Biochemist: The target is a 3-hydroxyacyl-ACP dehydratase from Corallincola, and the binder is an antibody Fv.

Target: MELPTVSDVITSEASVTLQMTIDDALPYFKGHFPNAPILPGVALLNWAEHFAKQYFILNAVFKGVDNLKFQQVVKPCSLLNLSLSYNQEKQSVQFEYTSPEHKHASGRILFTS

Starting design: VH: QVQLVQSGAEVKKPGSSVKVSCKASGGTFSNDLISWVRQAPGQGLEWMGWILTSNGRTNYAQKFQGRVIITADESSNTAYMELNSLKSEDTAVYYCAKYRILRAKKSNLILAMYLDIWGQGTMVTVSS VL: DIVLTQTPLSLPVSLGDQASISCRSSQSVPKNHPNESIHWYLQKPGQSPKLLIYKVSDRASGVPDRFSGSGSGTDFTLKISRVEAEDLGVYFCSQIGHEYSTTFGAGTKLELK

Predicted structure:
Amino acid sequence: MELPTVSDVITSEASVTLQMTIDDALPYFKGHFPNAPILPGVALLNWAEHFAKQYFILNAVFKGVDNLKFQQVVKPCSLLNLSLSYNQEKQSVQFEYTSPEHKHASGRILFTS
Amino acid sequence: QVQLVQSGAEVKKPGSSVKVSCKASGGTFSNDLISWVRQAPGQGLEWMGWILTSNGRTNYAQKFQGRVIITADESSNTAYMELNSLKSEDTAVYYCAKYRILRAKKSNLILAMYLDIWGQGTMVTVSS
Amino acid sequence: DIVLTQTPLSLPVSLGDQASISCRSSQSVPKNHPNESIHWYLQKPGQSPKLLIYKVSDRASGVPDRFSGSGSGTDFTLKISRVEAEDLGVYFCSQIGHEYSTTFGAGTKLELK
């Protein structure tokens, strides 16, 4: 899994937001895609899981995902924000991908202890 | 005061294996992240890998992948590092070290992570 | 893989001197990234390493204020305002990467002239 370049991390009381650059050199965008490079939805989910583990749930085992929504497609861009919010009681992380112009994806990742 | 106490020095022949132990004293391993770091004589620190003691999950440095096995026994508060197919270049002091993980109170966000408590080191000499 | 380059590798000093040690990362450290940051360790002769500075600039408990850390991006510095005999030893910078992999610089030996 190739990870995005993270330029900044912004923390608040309840969440973390990663400011990312989506480089057209990422393997998901190889020049053999006809017409338009689009980041696969599974990559967005895998990245959210990776960073949720990195920042919140060190010993987490992925259980599933619910409320998964894909809205505006993600293309190579200078700024994509990933916001993560941890719920300790439910052992879950809510994620949301946004850019200045669009909401791109959201969901809730469920973990077990 | 939690301390990490390592097994004693070992002399090994090339091609053999070594298994070094690291026991928590004055506390327990409870969902702890334990690293192994080595230092050849007169050289710098070289990270080998870590283990999460609660579930046995490991991450190995690429250089040691396939030769190192890190395990933990939570019931005995002991972590182990086994290095196989020893060469003279593996002569070093081997340290275990425990990460400290600082977390935000409300979000459980990991704020900092660094090696806090180090064992005394175990000298492993590999010579023919 | 992250590579940390320390300069100088040997730093001869007289007691009372100022000292400055550089650590350059092969990968930019994201601004305010909580757990992919630069830490500094001191290994005194015959001892195990001990944490000196974490998160670029935060002194560990009991570390005197003559030690200061600074830097951003790829370039980080440890400074000692007045070297004392107890400061002699080898200084290592370290970075935690993805999946909590750990990298050390080669070390800088602070020694008397």

How does the antibody sit?

Structural biologist: The structures, and whether a replacement helps or hurts binding, are computed rather than measured. Numbering is sequential along each chain; HC and LC mark antibody heavy and light chain residues, and unprefixed residues are the target's. HC CDR3 lies against Y55 and F56 at the end of a helix, with HC CDR2 at neighbouring L58 and N59. LC CDR1 follows the V6 to V9 strand and reaches Q54 and Y55, while LC CDR3 meets the helix at H50, K53 and Q54.

Biochemist: Is the HC R103->Y variant worse at binding than the starting design?

Structural biologist: Yes, it is predicted to be worse. The arginine hydrogen-bonds to the F56 backbone, whereas the variant has no reliable pose. Tyrosine probably cannot reproduce the reach of that flexible donor.

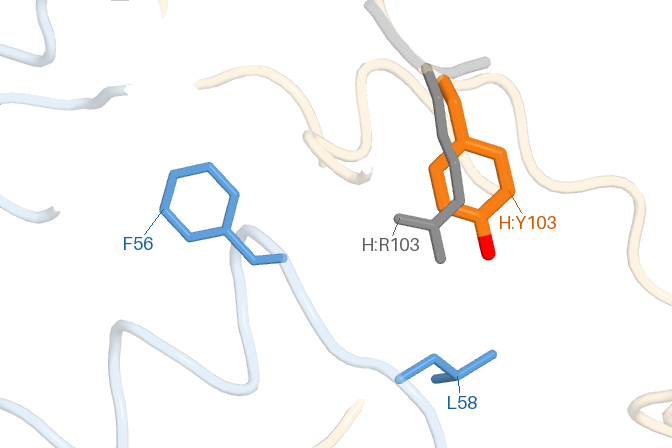
HC R103->Y near F56 and L58, with the old side chain gray, the new one orange and target residues blue. Only one of the repeated predictions is pictured each time, with dashes for its possible hydrogen bonds; the discussion ignores those that don't recur across predictions.

Biochemist: Should HC N108->D with LC N35->S be considered a downgrade?

Structural biologist: Yes, a predicted downgrade. HC N108 bonds to the F56 backbone and rests against Y86, while LC N35 bonds to Q54. Aspartate cannot donate to a backbone carbonyl and serine is shorter, but the new pose is uncertain and neither replacement can be blamed alone.

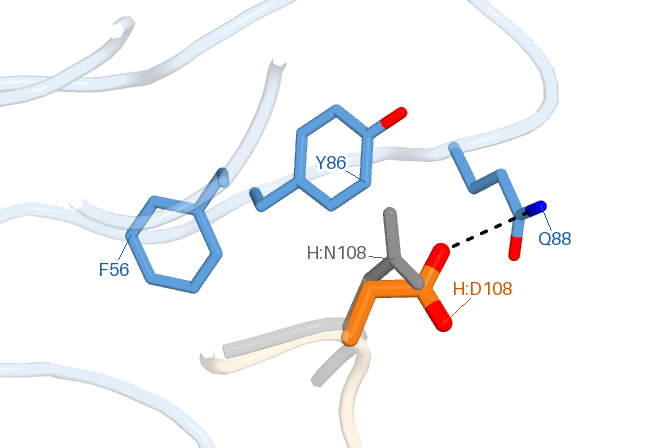
HC N108->D near F56, Y86 and Q88.

Biochemist: Is binding preserved, improved or reduced following HC R103->G?

Structural biologist: Reduced in the prediction, with no dependable placement. Glycine removes the side chain that bonds to F56. Since both a large and a tiny replacement lose ground, arginine's own chemistry seems to matter.

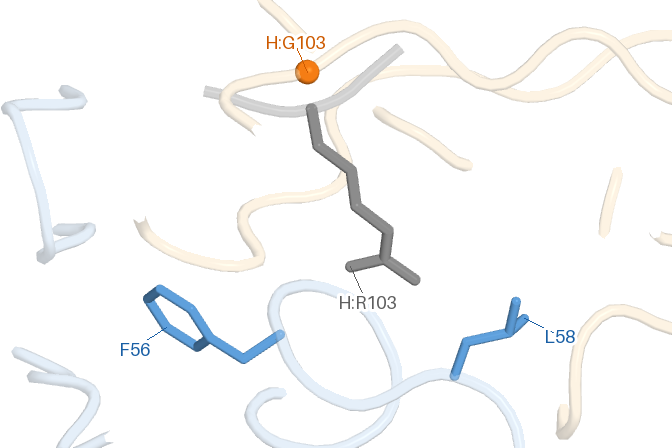
HC R103->G near F56 and L58.

Biochemist: Does LC N32->H represent an improvement?

Structural biologist: No, a predicted regression. This CDR1 asparagine only grazes D8 and V9, and the variant cannot be placed confidently. Such slight contacts don't explain the loss.

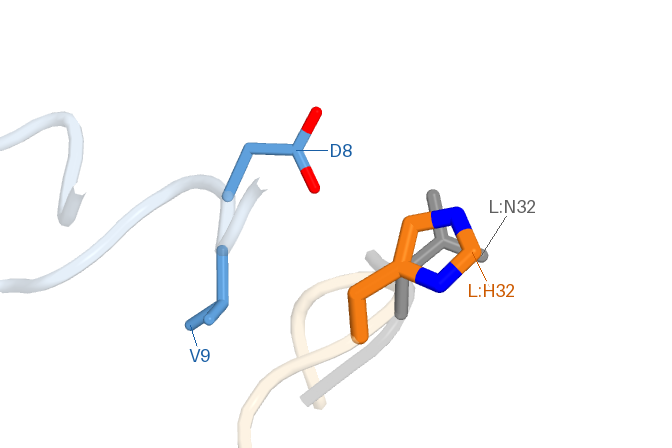
LC N32->H near D8 and V9, overlaid on the earlier design's pose.

Biochemist: Would you rate HC I101->K positive, negative or null for affinity?

Structural biologist: Most likely negative, as modelled. The CDR3 isoleucine lies against L58, and lysine leaves the pose unresolved. A charge probably suits that hydrophobic contact poorly.

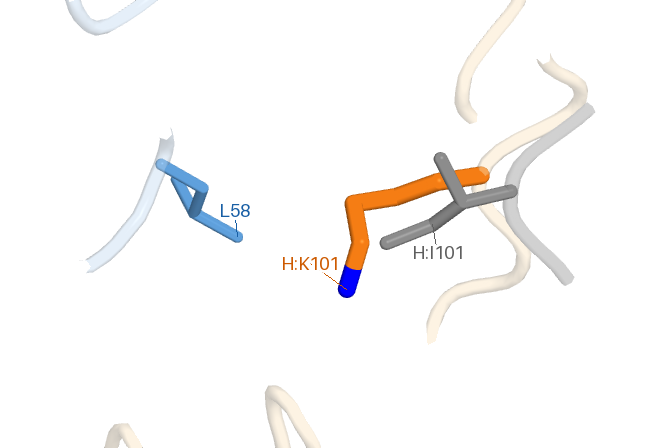
HC I101->K near L58.

Biochemist: Is HC I110->S worse at binding than the running best?

Structural biologist: No, they're predicted to be comparable. Serine keeps both the packing against Y55 and the backbone-to-backbone bond with it, which needs no particular side chain. LC N35 and LC Y100 lose bonds to the helix backbone, without evident cost. The starting design stays.

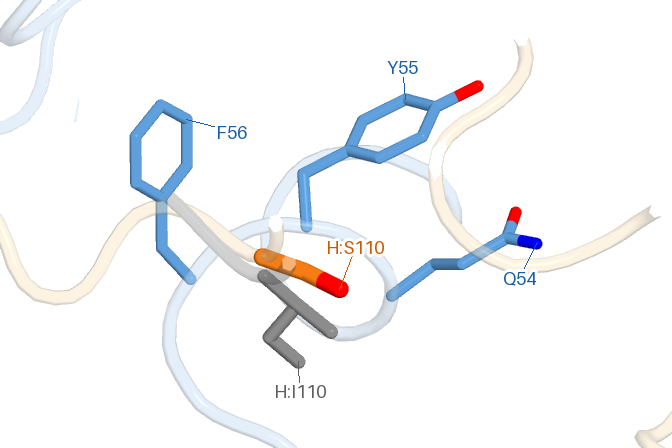
HC I110->S near Q54, Y55 and F56.

Biochemist: Should LC G97->S count as a downgrade?

Structural biologist: Yes, a computed downgrade. This CDR3 glycine just brushes Q54, and serine yields no trustworthy pose. The loop may need glycine's backbone freedom, though the contacts cannot establish that.

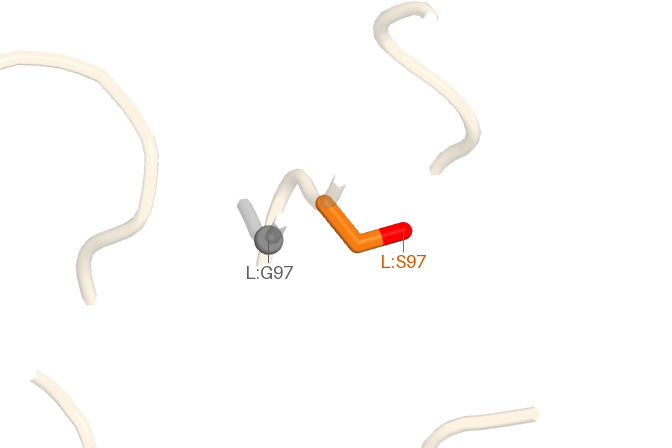
LC G97->S, with no target residue close enough to be drawn.

Biochemist: What happens to binding following HC I110->M?

Structural biologist: It is predicted to be preserved, and the replacement isn't kept. Methionine retains the backbone bond and packing with Y55. Elsewhere contacts trade off: LC E99 gains a bond to H50, for example, while LC Y100 loses one to K53. As with serine, the backbone seems to matter most here.

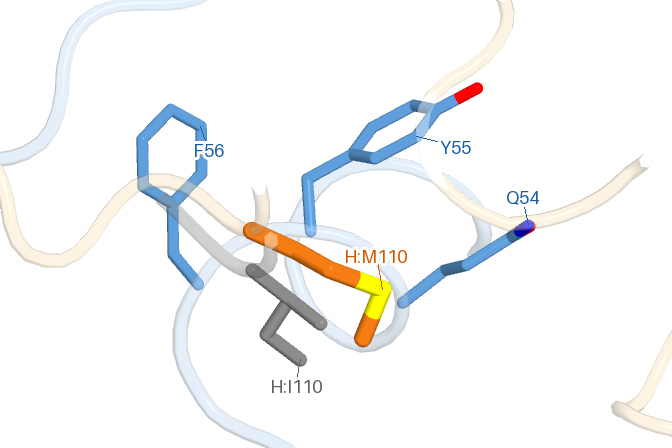
HC I110->M near Q54, Y55 and F56.

Biochemist: Does HC R103->Y with LC N32->Y improve binding?

Structural biologist: No, the prediction is a regression, with an uncertain pose. The arginine that bonds to F56 is gone, and a bulky ring replaces the asparagine beside D8 and V9. HC R103->Y is unfavourable alone, so the second tyrosine's effect is unclear, beyond providing no rescue.

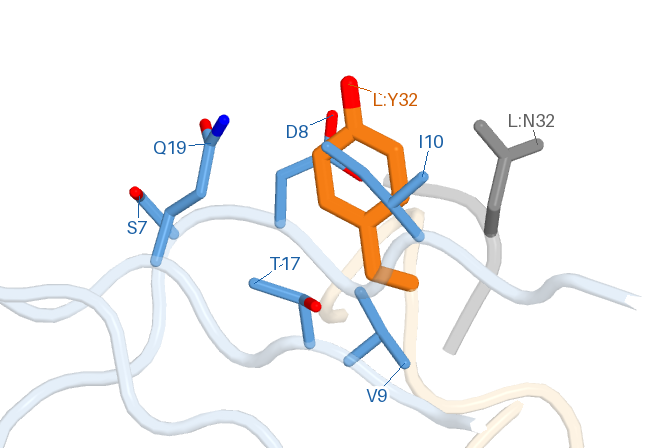
LC N32->Y near S7, D8, V9 and I10, overlaid on the earlier design's pose.

Biochemist: Is HC L52->F positive, negative or null for affinity?

Structural biologist: Null is the expectation. This CDR2 leucine touches N59, and phenylalanine reaches L58 too. The added hydrophobic contact brings no evident benefit, so leucine stays.

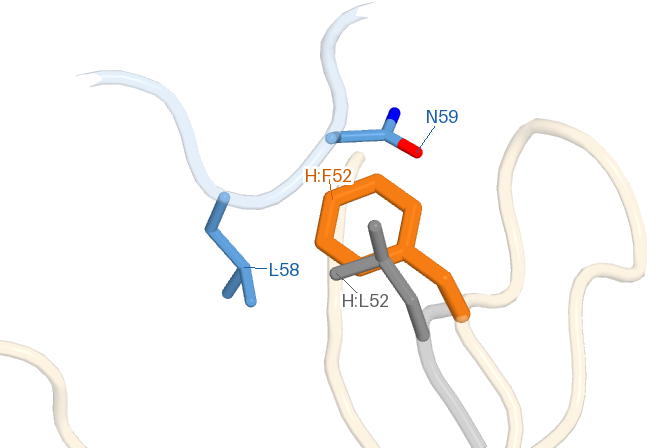
HC L52->F near L58 and N59.

Biochemist: Is LC E36->M worse than the running best?

Structural biologist: No, it's predicted to bind better, and becomes the running best. Both side chains only skim Q54, while LC H98 gains contact with F51. Removing a charge beside the interface may help, but the direct contacts offer little explanation.

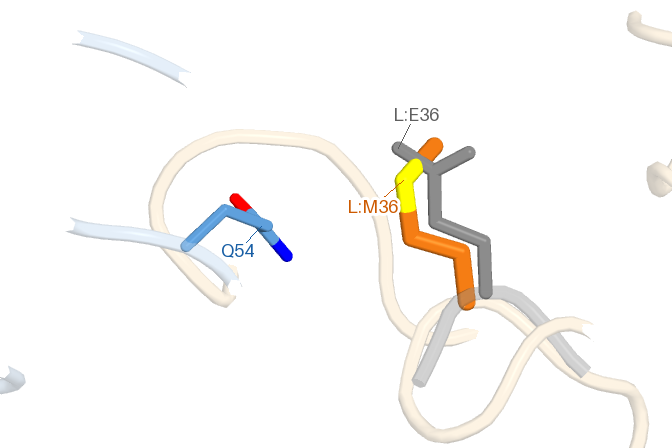
LC E36->M near Q54.

Biochemist: On that background, is LC Y100->H a downgrade?

Structural biologist: No, a predicted upgrade, and it is carried forward. Like tyrosine, this CDR3 histidine bonds to the K53 and Q54 backbone and rests against Q54 and L58. HC R57 shifts from L58 to N59, HC L52 loses contact with L58, and LC K31 with D8. The smaller ring may fit more comfortably, although these contacts don't show why.

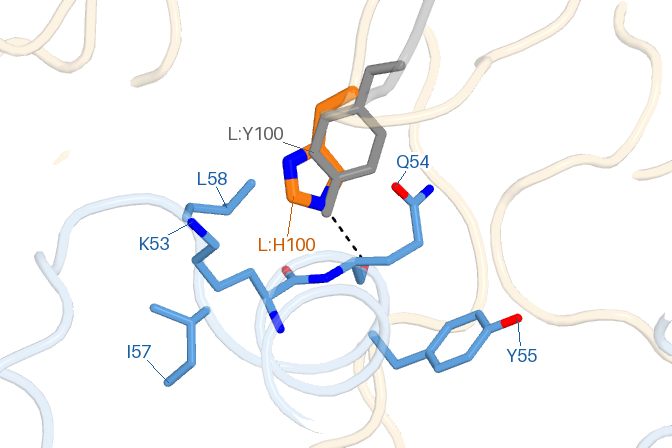
LC Y100->H near K53, Q54 and L58.

Biochemist: Is binding preserved, improved or reduced by LC H98->Q?

Structural biologist: Preserved, as modelled, so histidine stays. Glutamine keeps the hydrogen bond to H50 but gives up the packing, suggesting that a polar partner is enough here.

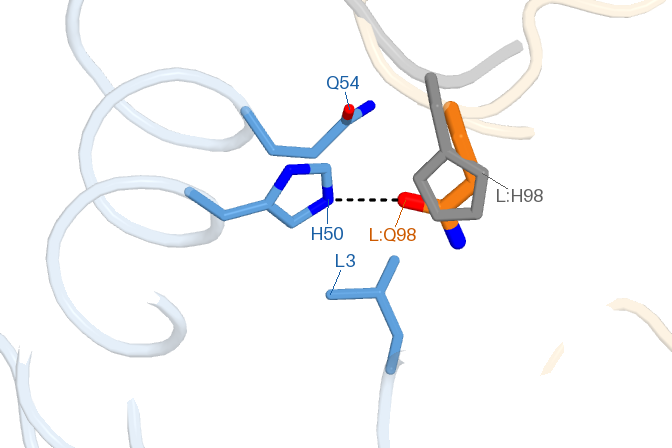
LC H98->Q near L3, H50 and Q54.

Biochemist: Does LC H33->D with LC N35->V represent an improvement?

Structural biologist: Yes, a large predicted improvement, and both join the running best. Aspartate keeps histidine's contacts with V9 and Y55, including the hydrogen bond to Y55. Valine trades asparagine's bonds to Q54 for packing against Y55. LC K31 also recovers its backbone pairing with S7 and V9 and its contact with D8, although HC contacts with N59 and V16 are lost. A carboxylate suits a tyrosine hydroxyl and valine suits its ring, but the credit cannot be divided.

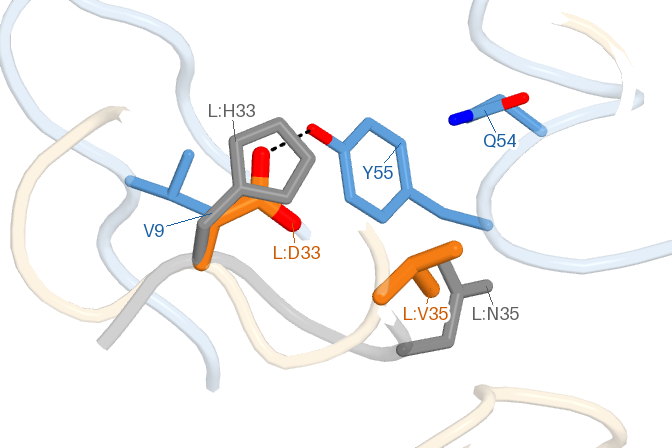
LC H33->D and LC N35->V near V9, Q54 and Y55.

Biochemist: How would you rate LC V35->H for affinity?

Structural biologist: Strongly negative in the prediction. Histidine still touches Y55, but LC P34 no longer does, and new contacts with D8, K53 and Q54 don't compensate. The larger, polar ring probably disturbs the loop's fit around Y55.

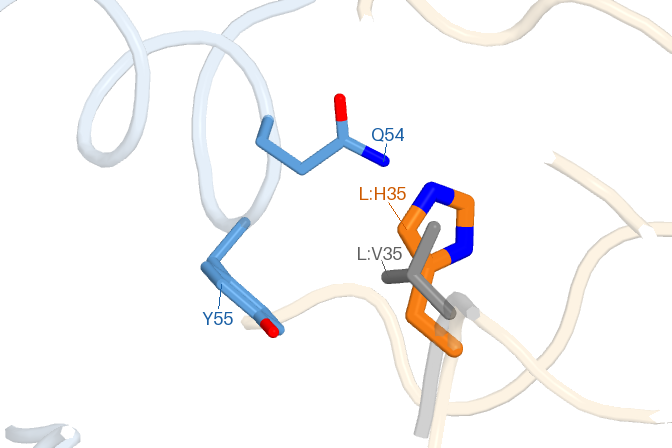
LC V35->H near Q54 and Y55.

Biochemist: Is LC D33->G worse than the running best?

Structural biologist: Yes, it is expected to bind less well. Glycine makes no steady target contact, giving up the bond to Y55 and the packing with V9 and Y55. LC P30 also leaves V6, and HC CDR3 exchanges several contacts. The aspartate appears to help anchor its loop between strand and helix.

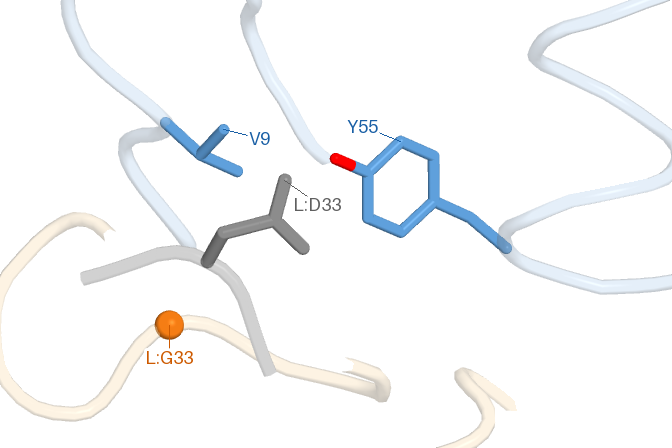
LC D33->G near V9 and Y55.

Biochemist: Should LC P30->I be considered a downgrade?

Structural biologist: Yes, a modelled downgrade. Isoleucine extends proline's V6 contact to D8 and V9, but the losses include LC K31's backbone bond to S7 and its packing against D8. Proline's rigidity may hold the loop in register with the strand.

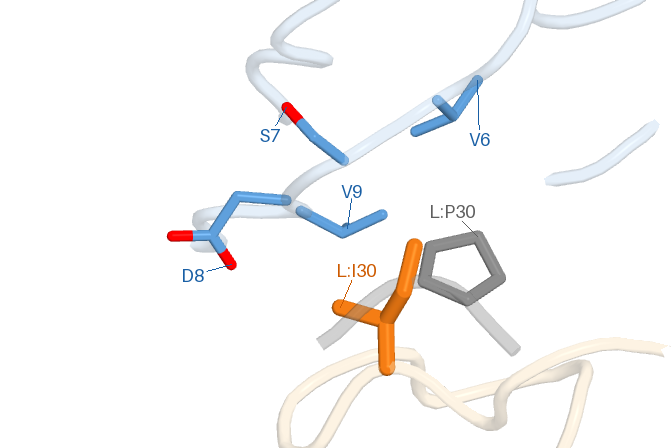
LC P30->I near V6, S7, D8 and V9.

Biochemist: Which design comes out best overall?

Structural biologist: The one combining LC H33->D, LC N35->V, LC E36->M and LC Y100->H, with HC unchanged. It is predicted to bind far better than the start, and its interface is modelled with confidence.

Final design: VH: QVQLVQSGAEVKKPGSSVKVSCKASGGTFSNDLISWVRQAPGQGLEWMGWILTSNGRTNYAQKFQGRVIITADESSNTAYMELNSLKSEDTAVYYCAKYRILRAKKSNLILAMYLDIWGQGTMVTVSS VL: DIVLTQTPLSLPVSLGDQASISCRSSQSVPKNDPVMSIHWYLQKPGQSPKLLIYKVSDRASGVPDRFSGSGSGTDFTLKISRVEAEDLGVYFCSQIGHEHSTTFGAGTKLELK

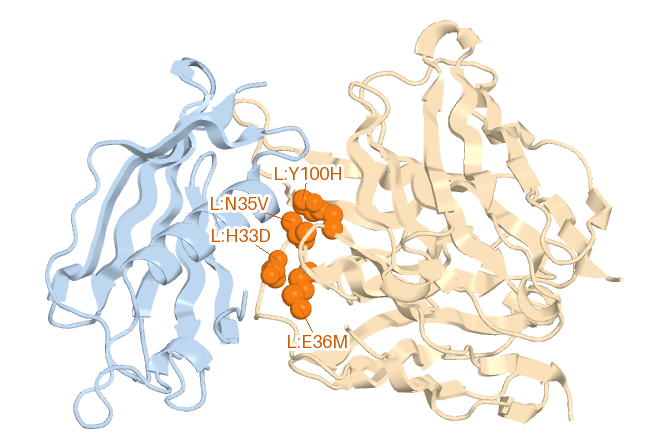
The final complex, with the target pale blue, the binder pale orange and side chains that differ from the start as orange spheres.

Biochemist: What does this target want from a binder?

Structural biologist: The predictions favor a close fit around Y55: a hydrogen-bond acceptor at LC D33, compact nonpolar side chains at LC P34 and LC V35, and hydrophobic packing from HC L109. They favor a rigid LC P30 beside the LC K31 backbone that pairs with the target strand, uncharged LC M36, and a small hydrogen-bonding ring at LC H100. Near F56 and L58, they favor keeping the long donor HC R103, hydrophobic HC I101 and, less certainly, HC N108.

HC L52, HC I110 and LC H98 tolerate the replacements tried, without predicted gain. The predictions argue against histidine in place of LC V35 or LC N32, stripping the side chain from LC D33, and adding one at LC G97. Extra contacts alone are a poor guide, particularly when they cost backbone pairing or the fit around Y55.